# A nanobody against a Bacillus putative acetyltransferase

## The starting design

The starting binder is a nanobody (VHH) that lays its CDR3 loop along a strand of the target, a putative acetyltransferase from Bacillus, and rests against a neighboring helix.

Target sequence: MVLLETNRLLLKTIDIPLLDAASKQDHQAMKNLGYETNGEWPNPDFFEAIPYFREKIVENNGTKGFDSWIILKKDNHEIVGGTGFLGDPDTNGMIEIGFATNKSHRRKGYCVEAAQKLITWALSPRCS

Starting nanobody: EVQLVESGGGLVQPGGSLRLSCAASGYTSSIAFMGWYRQAPGKGREFVAAIDSNGIIEYADSVKGRFTISRDNSKNTVYLQMNSLRAEDTAVYYCAALVSGKFYRLYWGQGTQVTVSS

The predicted pose of the binder on its target:
């Protein structure tokens, strides 16, 4: 599990148990994993991408961080949304990032704040 | 197609200054942030400084107090004022822009060489 911090956010890699609970929209299972969804997560854009992220984790024998992340507010752990890498960012030097911000948290700059941190992480040496 | 045009690199003595600029064009949607990364020989590309669409600025710890990022009023050109340059600042400096859309895509300039040598 990788954890990143910004001024306002925590970004955590999403593992198979959480992805599977999200794919079933099983909010109690997600709560038992420590995530209070408040009926907002997974939002439709993230939900559509779950099979892709699950396949990436299986192919890599675990989360390596070039898959999906949950975004939480640092101060109260409210779920802002999810994000993830589209494609392999280190093959062609290209980085594409999808964002699925929950409706109640849109237009607060969270997407950009998270993206900036993820790009810095993706370009860093892996031993840091 | 998105293009980033960099300028301002060069050779400078330790303690000297340089000012880099980067102009973005060809985007059809908003620029979420612009900034600078650098790559020294044999090392990975590392973050230097960025400014987002709301004006929030972030610096790498290694450059805080010496480098200043700014942008023009159109928000499509960013500058990096580099003061008190040291040998360890020697690198190719790349402008980066994250452009919004259906997917956020990161674009890079071609890089400009900064060499700090006595």
């Amino acid at each position: 599990m990788v954890l990143l911090e910004t001024n306002r956010l925590l970004l955590k890699t999403i593992d198979i148990p959480l992805l599977d609970a999200a794919s079933k929209q099983d909010h109690q299972a997600m709560k038992n994993l420590g995530y209070e969804t408040n009926g907002e997560w997974p939002n439709p854009d993230f939900f559509e991408a779950i099979p892709y992220f699950r396949e990436k984790i299986v192919e890599n024998n675990g989360t390596k961080g070039f898959d999906s992340w949950i975004i939480l507010k640092k101060d109260n752990h409210e779920i802002v949304g999810g994000t993830g890498f589209l494609g392999d960012p280190d093959t062609n030097g290209m980085i594409e990032i999808g964002f699925a911000t929950n409706k109640s948290h849109r237009r607060k700059g969270y997407c950009v704040e998270a993206a900036q941190k993820l790009i810095t992480w993706a370009l860093s040496p892996r031993c840091s | 197609e998105v293009q980033l045009v960099e300028s301002g690199g060069g050779l400078v003595q330790p303690g000297g200054s340089l000012r880099l600029s980067c102009a973005a064009s060809g985007y059809t949607s908003s620029i979420a942030f612009m900034g600078w990364y650098r790559q020294a020989p044999g090392k990975g590309r590392e973050f230097v400084a960025a400014i987002d669409s709301n004006g929030i600025i972030e610096y790498a710890d290694s450059v805080k107090g010496r480098f200043t990022i700014s942008r023009d009023n159109s928000k499509n050109t960013v500058y990096l004022q580099m003061n008190s340059l040291r040998a360890e600042d020697t690198a190719v400096y790349y402008c980066a822009a994250l452009v919004s859309g259906k997917f956020y895509r990161l674009y890079w300039g071609q890089g400009t060489q900064v060499t700090v040598s006595s």

Residues are numbered sequentially along each chain, without antibody-specific numbering. All structures here are models, and every effect on binding is an estimate that no experiment has checked.

Binder Y104 and L106 form backbone hydrogen bonds with target strand residues I97 and I95. Binder F33, Y37, F47, D52, L98 and W108 cover the target helix from V112 to L123. Each variant is built on, and compared with, the best design so far, called the parent.

## CDR3 and its surroundings

What does F103->I/Y104->V/R105->K do in the binder's CDR3? F103 touches target L86, Y104 meets target F99 and C111, and R105 forms a salt bridge with target E96.

Prediction: The modelled interaction gets weaker, and the variant has no reliable placement. Losing the aromatic rings may leave too little surface against the target, but the three substitutions cannot be judged separately.

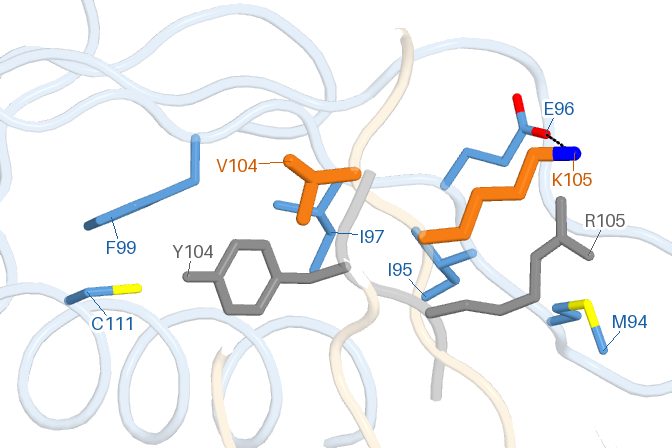
Y104->V and R105->K near target E96, I97, F99 and C111, with old side chains in gray, new ones in orange and target residues in blue. These views use one predicted model apiece and draw its polar contacts as dashes; the text counts only contacts that most of the models share.

How does the binder respond to E58->D/Y104->F? E58 in CDR2 only grazes target Q116, while Y104 lies against target F99 and C111.

Prediction: The modelled interaction stays about the same, so the parent is retained. D58 remains peripheral, and F104 keeps the ring contacts and the backbone bond to target I97. The tyrosine hydroxyl therefore seems dispensable.

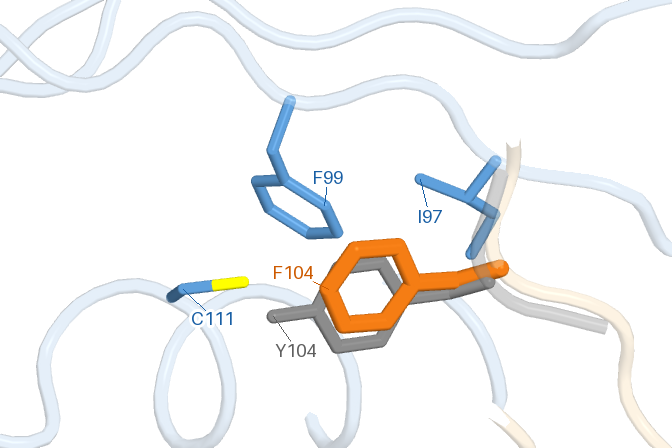
Y104->F beside target I97, F99 and C111.

What follows from L98->F/Y107->I in CDR3? Binder L98 contacts target I119, and binder Y107 has no lasting contact.

Prediction: The modelled interaction gets stronger, and both substitutions are carried forward. F98 reaches target I97 and A115 as well as I119, while binder I107 still makes no consistent contact. Binder F33 shifts from target Q116 and I119 toward A115. The larger ring plausibly fills the hydrophobic space between strand and helix, although neither substitution is tested alone.

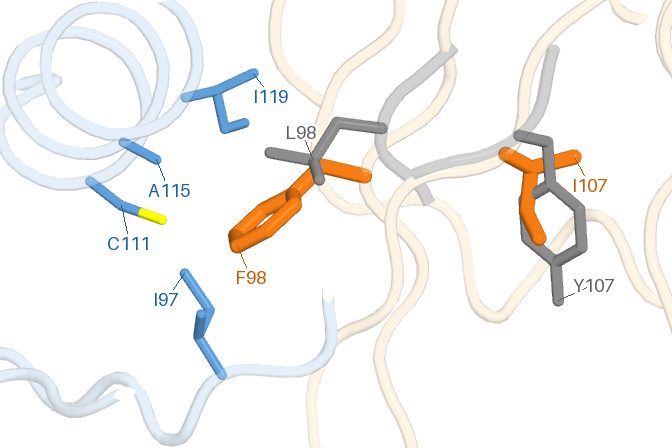
L98->F and Y107->I, with target I97, C111, A115 and I119.

## CDR1, CDR2 and the helix face

What happens with F33->L/D52->Q? Binder F33, in CDR1, covers target V112 and A115, and binder D52, in CDR2, also touches V112.

Prediction: The modelled interaction becomes much weaker, with no dependable binding arrangement. Leucine lacks the flat ring, and glutamine is longer than aspartate and uncharged. Either could disturb the fit around target V112.

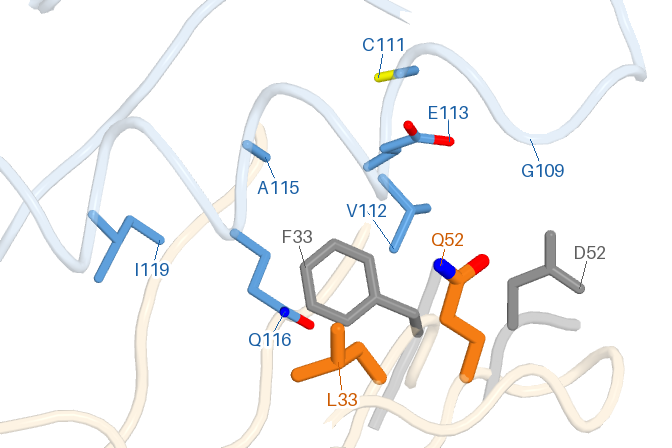
F33->L and D52->Q near target V112, A115 and Q116.

How does F33->D/D52->Q/E58->Y compare with the parent? Binder F33 and D52 share target V112, and binder E58 sits near the similarly charged target E113.

Prediction: The result is a much weaker modelled interaction and an uncertain position on the target. Any relief of charge repulsion at position 58 may be outweighed by placing aspartate against a hydrophobic patch, or by the change at 52.

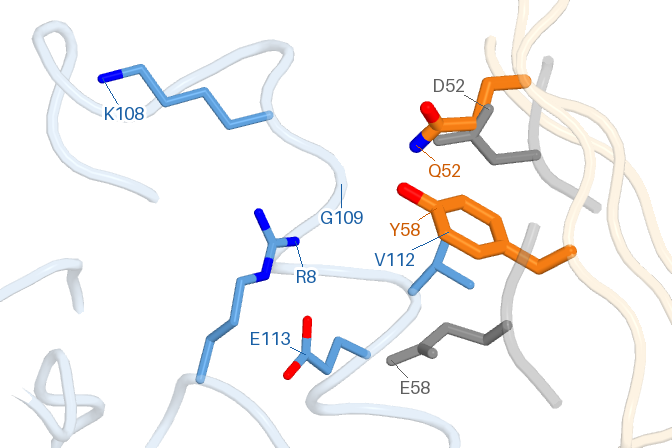
E58->Y and D52->Q near target G109, V112 and E113.

What does I56->Y do on its own? This CDR2 isoleucine lies against target K108 and G109, in the loop before the helix.

Prediction: The modelled interaction strengthens, and this variant becomes the parent. Y56 keeps those contacts, extends to target R107 and forms a hydrogen bond with its backbone. Binder E58 also meets target V112. Tyrosine probably suits this loop because it combines a broad ring with a polar tip.

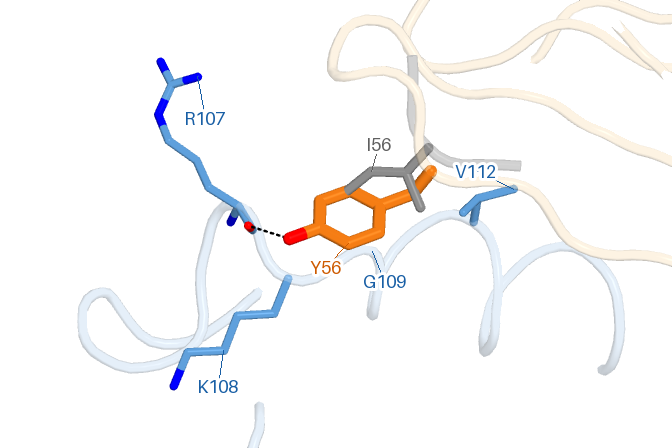
I56->Y beside target R107, K108 and G109.

What is the effect of Y56->Q/F103->Y? Binder Y56 spans target R107 to G109, and binder F103 touches target L86.

Prediction: The modelled interaction weakens, so the parent stays. Q56 retains only target G109 and loses the hydrogen bond, whereas Y103 still meets target L86. Reduced coverage of the loop is the likelier cause, though the added hydroxyl at 103 could contribute.

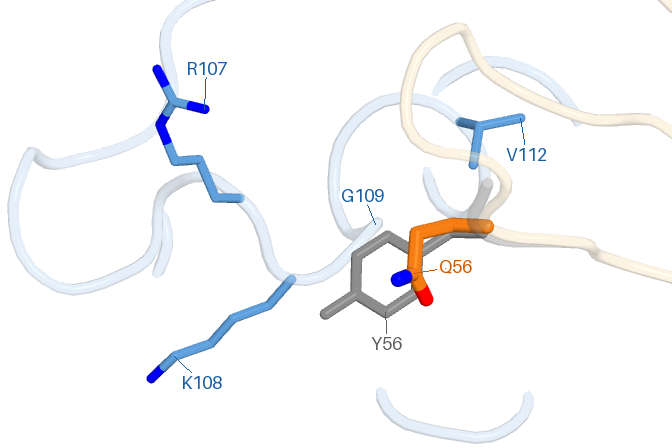
Y56->Q beside target R107, K108 and G109.

How does the binder fare with A50->S/E58->T/F98->Q? A50 brushes target V112, E58 touches target V112 and E113, and F98 sits against target C111, A115 and I119.

Prediction: The modelled interaction is far weaker, and no trustworthy pose emerges. A polar amide at 98 seems poorly suited to such nonpolar neighbors, but the two CDR2 substitutions may share responsibility.

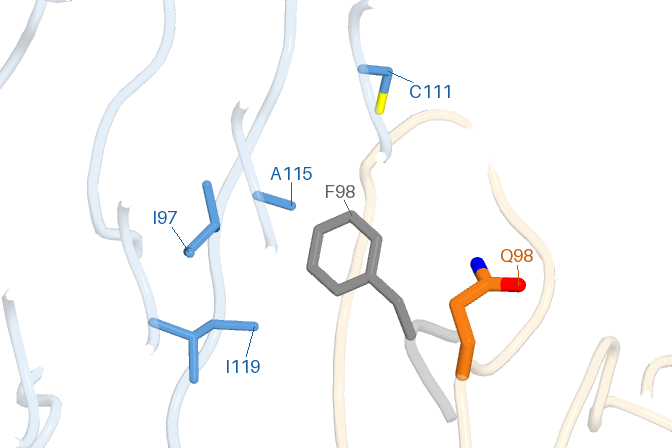
F98->Q among target I97, C111, A115 and I119.

What does F33->N alone reveal? The binder's ring at this position rests on target V112 and A115.

Prediction: The modelled interaction weakens greatly, and the binder's placement becomes unreliable. Changing this position is thus enough to unsettle the complex, probably because a small polar side chain cannot replace the ring's hydrophobic surface.

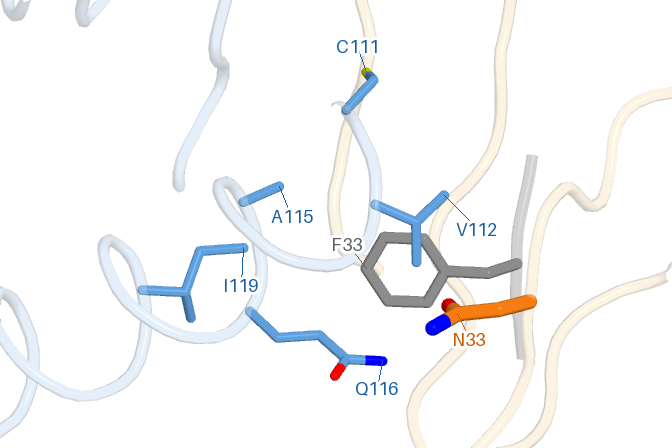
F33->N near target V112 and A115.

## Side-chain shape at the strand and helix

What comes of F103->W/Y104->L? Binder F103 touches target L86, while binder Y104 contacts target F99 and pairs with the I97 backbone.

Prediction: The modelled interaction gets weaker. W103 adds contacts with target A49, F53, I97 and G98, and L104 keeps the backbone bond and the F99 contact. However, binder F98 loses target C111, and binder E58 loses target V112. The bulky indole or the missing ring at 104 may alter the seating, so touching more residues need not help.

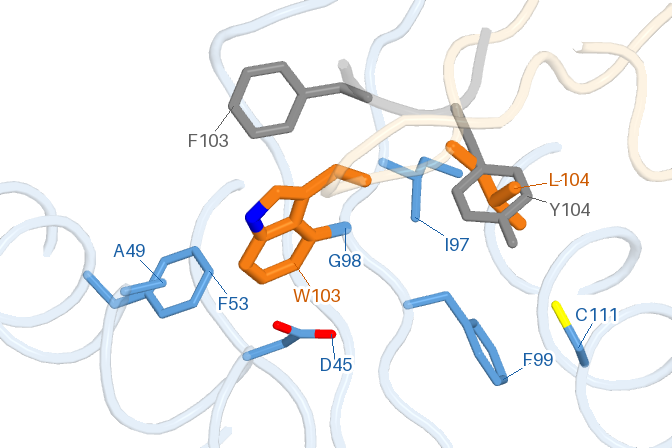
F103->W and Y104->L near target A49, F53, I97 and F99.

How much does D52->T matter? The binder's aspartate lies against target V112.

Prediction: The modelled interaction becomes far weaker. T52 still touches V112, but binder Y56 loses target G109 and binder E58 moves away from target V112 and E113. Framework residues Y37 and F47 gain contacts farther along the helix. Aspartate may help position CDR2, although its own contact does not explain so large an effect.

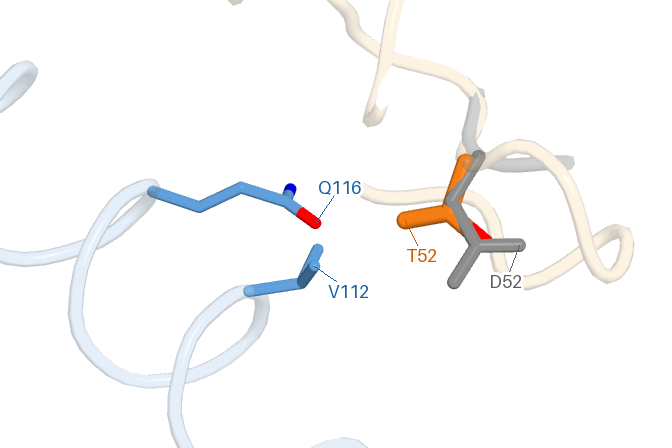
D52->T near target V112 and Q116, with the parent superimposed on the variant's pose.

What happens when Y104->W is the only substitution? The binder's tyrosine meets target F99 while its backbone bonds to target I97.

Prediction: A much weaker modelled interaction results. W104 keeps the backbone bond but trades target F99 for C111, which binder F98 no longer touches. Binder W108 gains a hydrogen bond to the target G93 backbone. The larger ring system probably fits this space less well than tyrosine or phenylalanine.

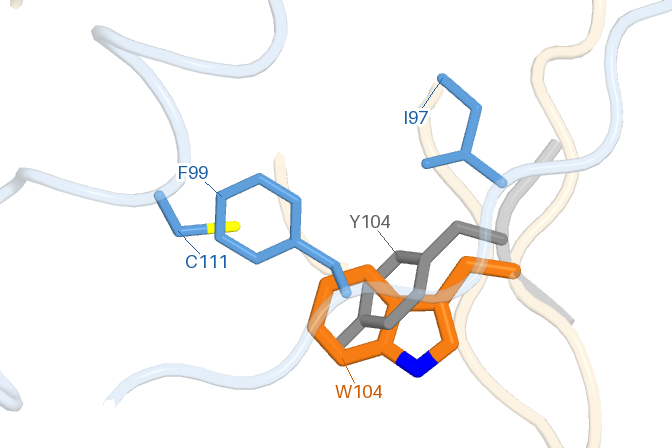
Y104->W beside target I97, F99 and C111.

What does the added hydroxyl of F33->Y do? Binder F33 lies over target V112 and A115.

Prediction: The modelled interaction is much weaker. Y33 keeps both contacts, while binder E58 loses its close fit with target V112 and E113. The hydroxyl may be hard to accommodate at a nonpolar site, but the contacts alone do not account for the size of the loss.

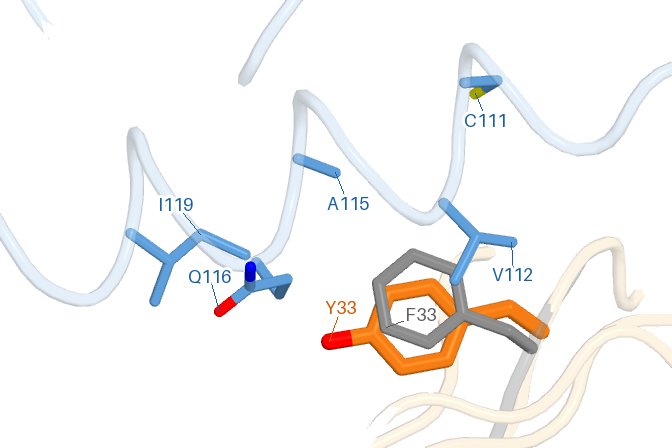
F33->Y near target V112 and A115.

Where does F33->I/Y104->H lead? The binder's F33 covers target V112 and A115, and its Y104 contacts target F99.

Prediction: The modelled interaction weakens greatly. I33 touches target C111 and V112 but loses A115, and H104 keeps the backbone bond but loses target F99. Both replacements may cover their hydrophobic partners poorly, and their shares of the loss are unknown.

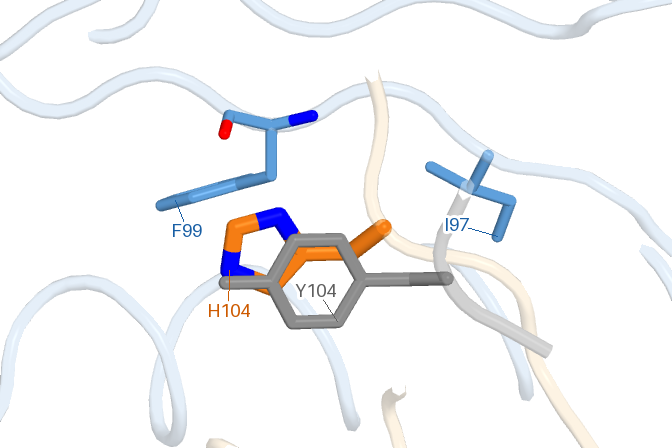
Y104->H beside target I97 and F99.

## CDR3 along the strand edge

What does F103->V/R105->V/L106->V do? In the parent, binder F103 touches target L86, R105 lies against target M94 and E96, and L106 meets target I119.

Prediction: The modelled interaction gets stronger, and all three valines are kept. V103 contacts target L86 and E96, V105 only skims target I95 and E96, and V106 touches target I95 and I119 while restoring the starting design's backbone bond to I95. Framework residues Y37 and W108 gain hydrogen bonds to the backbones of target Q116 and G93, respectively. Valine favors an extended backbone, which may help CDR3 pair with the strand.

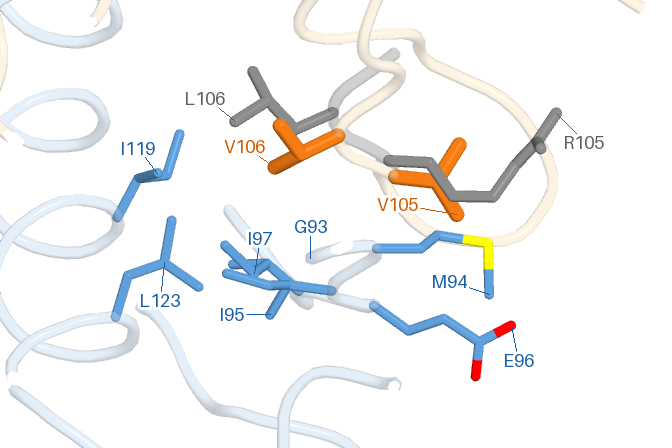
L106->V and R105->V near target I95, E96 and I119.

What happens on reverting one position with V106->L? Binder V106 bonds to the target I95 backbone and contacts target I95 and I119.

Prediction: The modelled interaction gets weaker, so valine stays. L106 retains only target I119, and binder Y37 loses its hydrogen bond to target Q116. Leucine could pair with target I95 in the starting design, but in this parent the shorter valine appears to seat the strand and framework better.

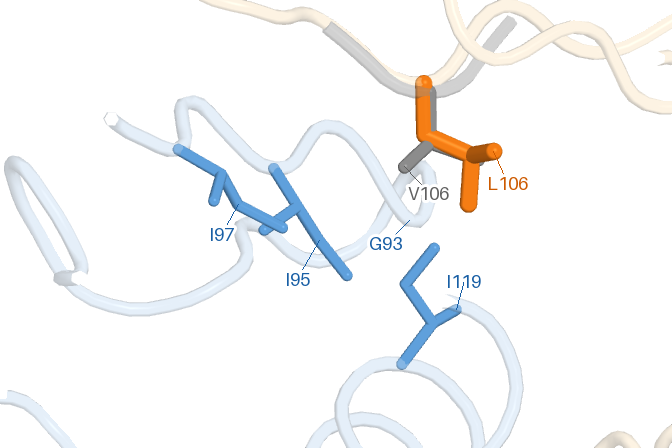
V106->L beside target I95 and I119.

## What the target wants

The best design carries I56->Y/L98->F/F103->V/R105->V/L106->V/Y107->I. Its modelled interaction is much stronger than that of the starting design, and its interface is predicted with confidence.

Final nanobody: EVQLVESGGGLVQPGGSLRLSCAASGYTSSIAFMGWYRQAPGKGREFVAAIDSNGYIEYADSVKGRFTISRDNSKNTVYLQMNSLRAEDTAVYYCAAFVSGKVYVVIWGQGTQVTVSS

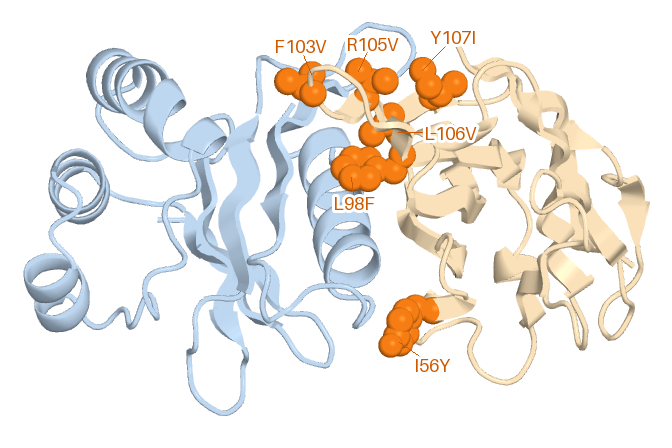
The final complex, with the target in pale blue, the binder in pale orange and side chains that differ from the start as orange spheres.

The predictions favor a CDR3 that pairs with target I95 and I97 through the backbones of binder positions 106 and 104. Valine suits 106, and tyrosine or phenylalanine at 104 covers target F99. Valines at 103 and 105 succeed as part of a group, so the starting salt bridge to target E96 appears unnecessary.

Along the helix, the models favor binder F33 over target V112 and A115, D52 beside V112, and a hydrophobic ring at 98 between strand and helix, though F98 arrives together with I107. Binder Y37, F47 and W108 extend the coverage over target Q116 to L123. For the target loop from R107 to G109, the preferred partner is a binder tyrosine at 56.

The predictions argue against replacing binder F33, even with tyrosine, and against threonine at 52, tryptophan at 104 or leucine at 106 alongside the other valines. Glutamine at 52, 56 or 98 also looks unfavorable, although that evidence comes only from combined substitutions.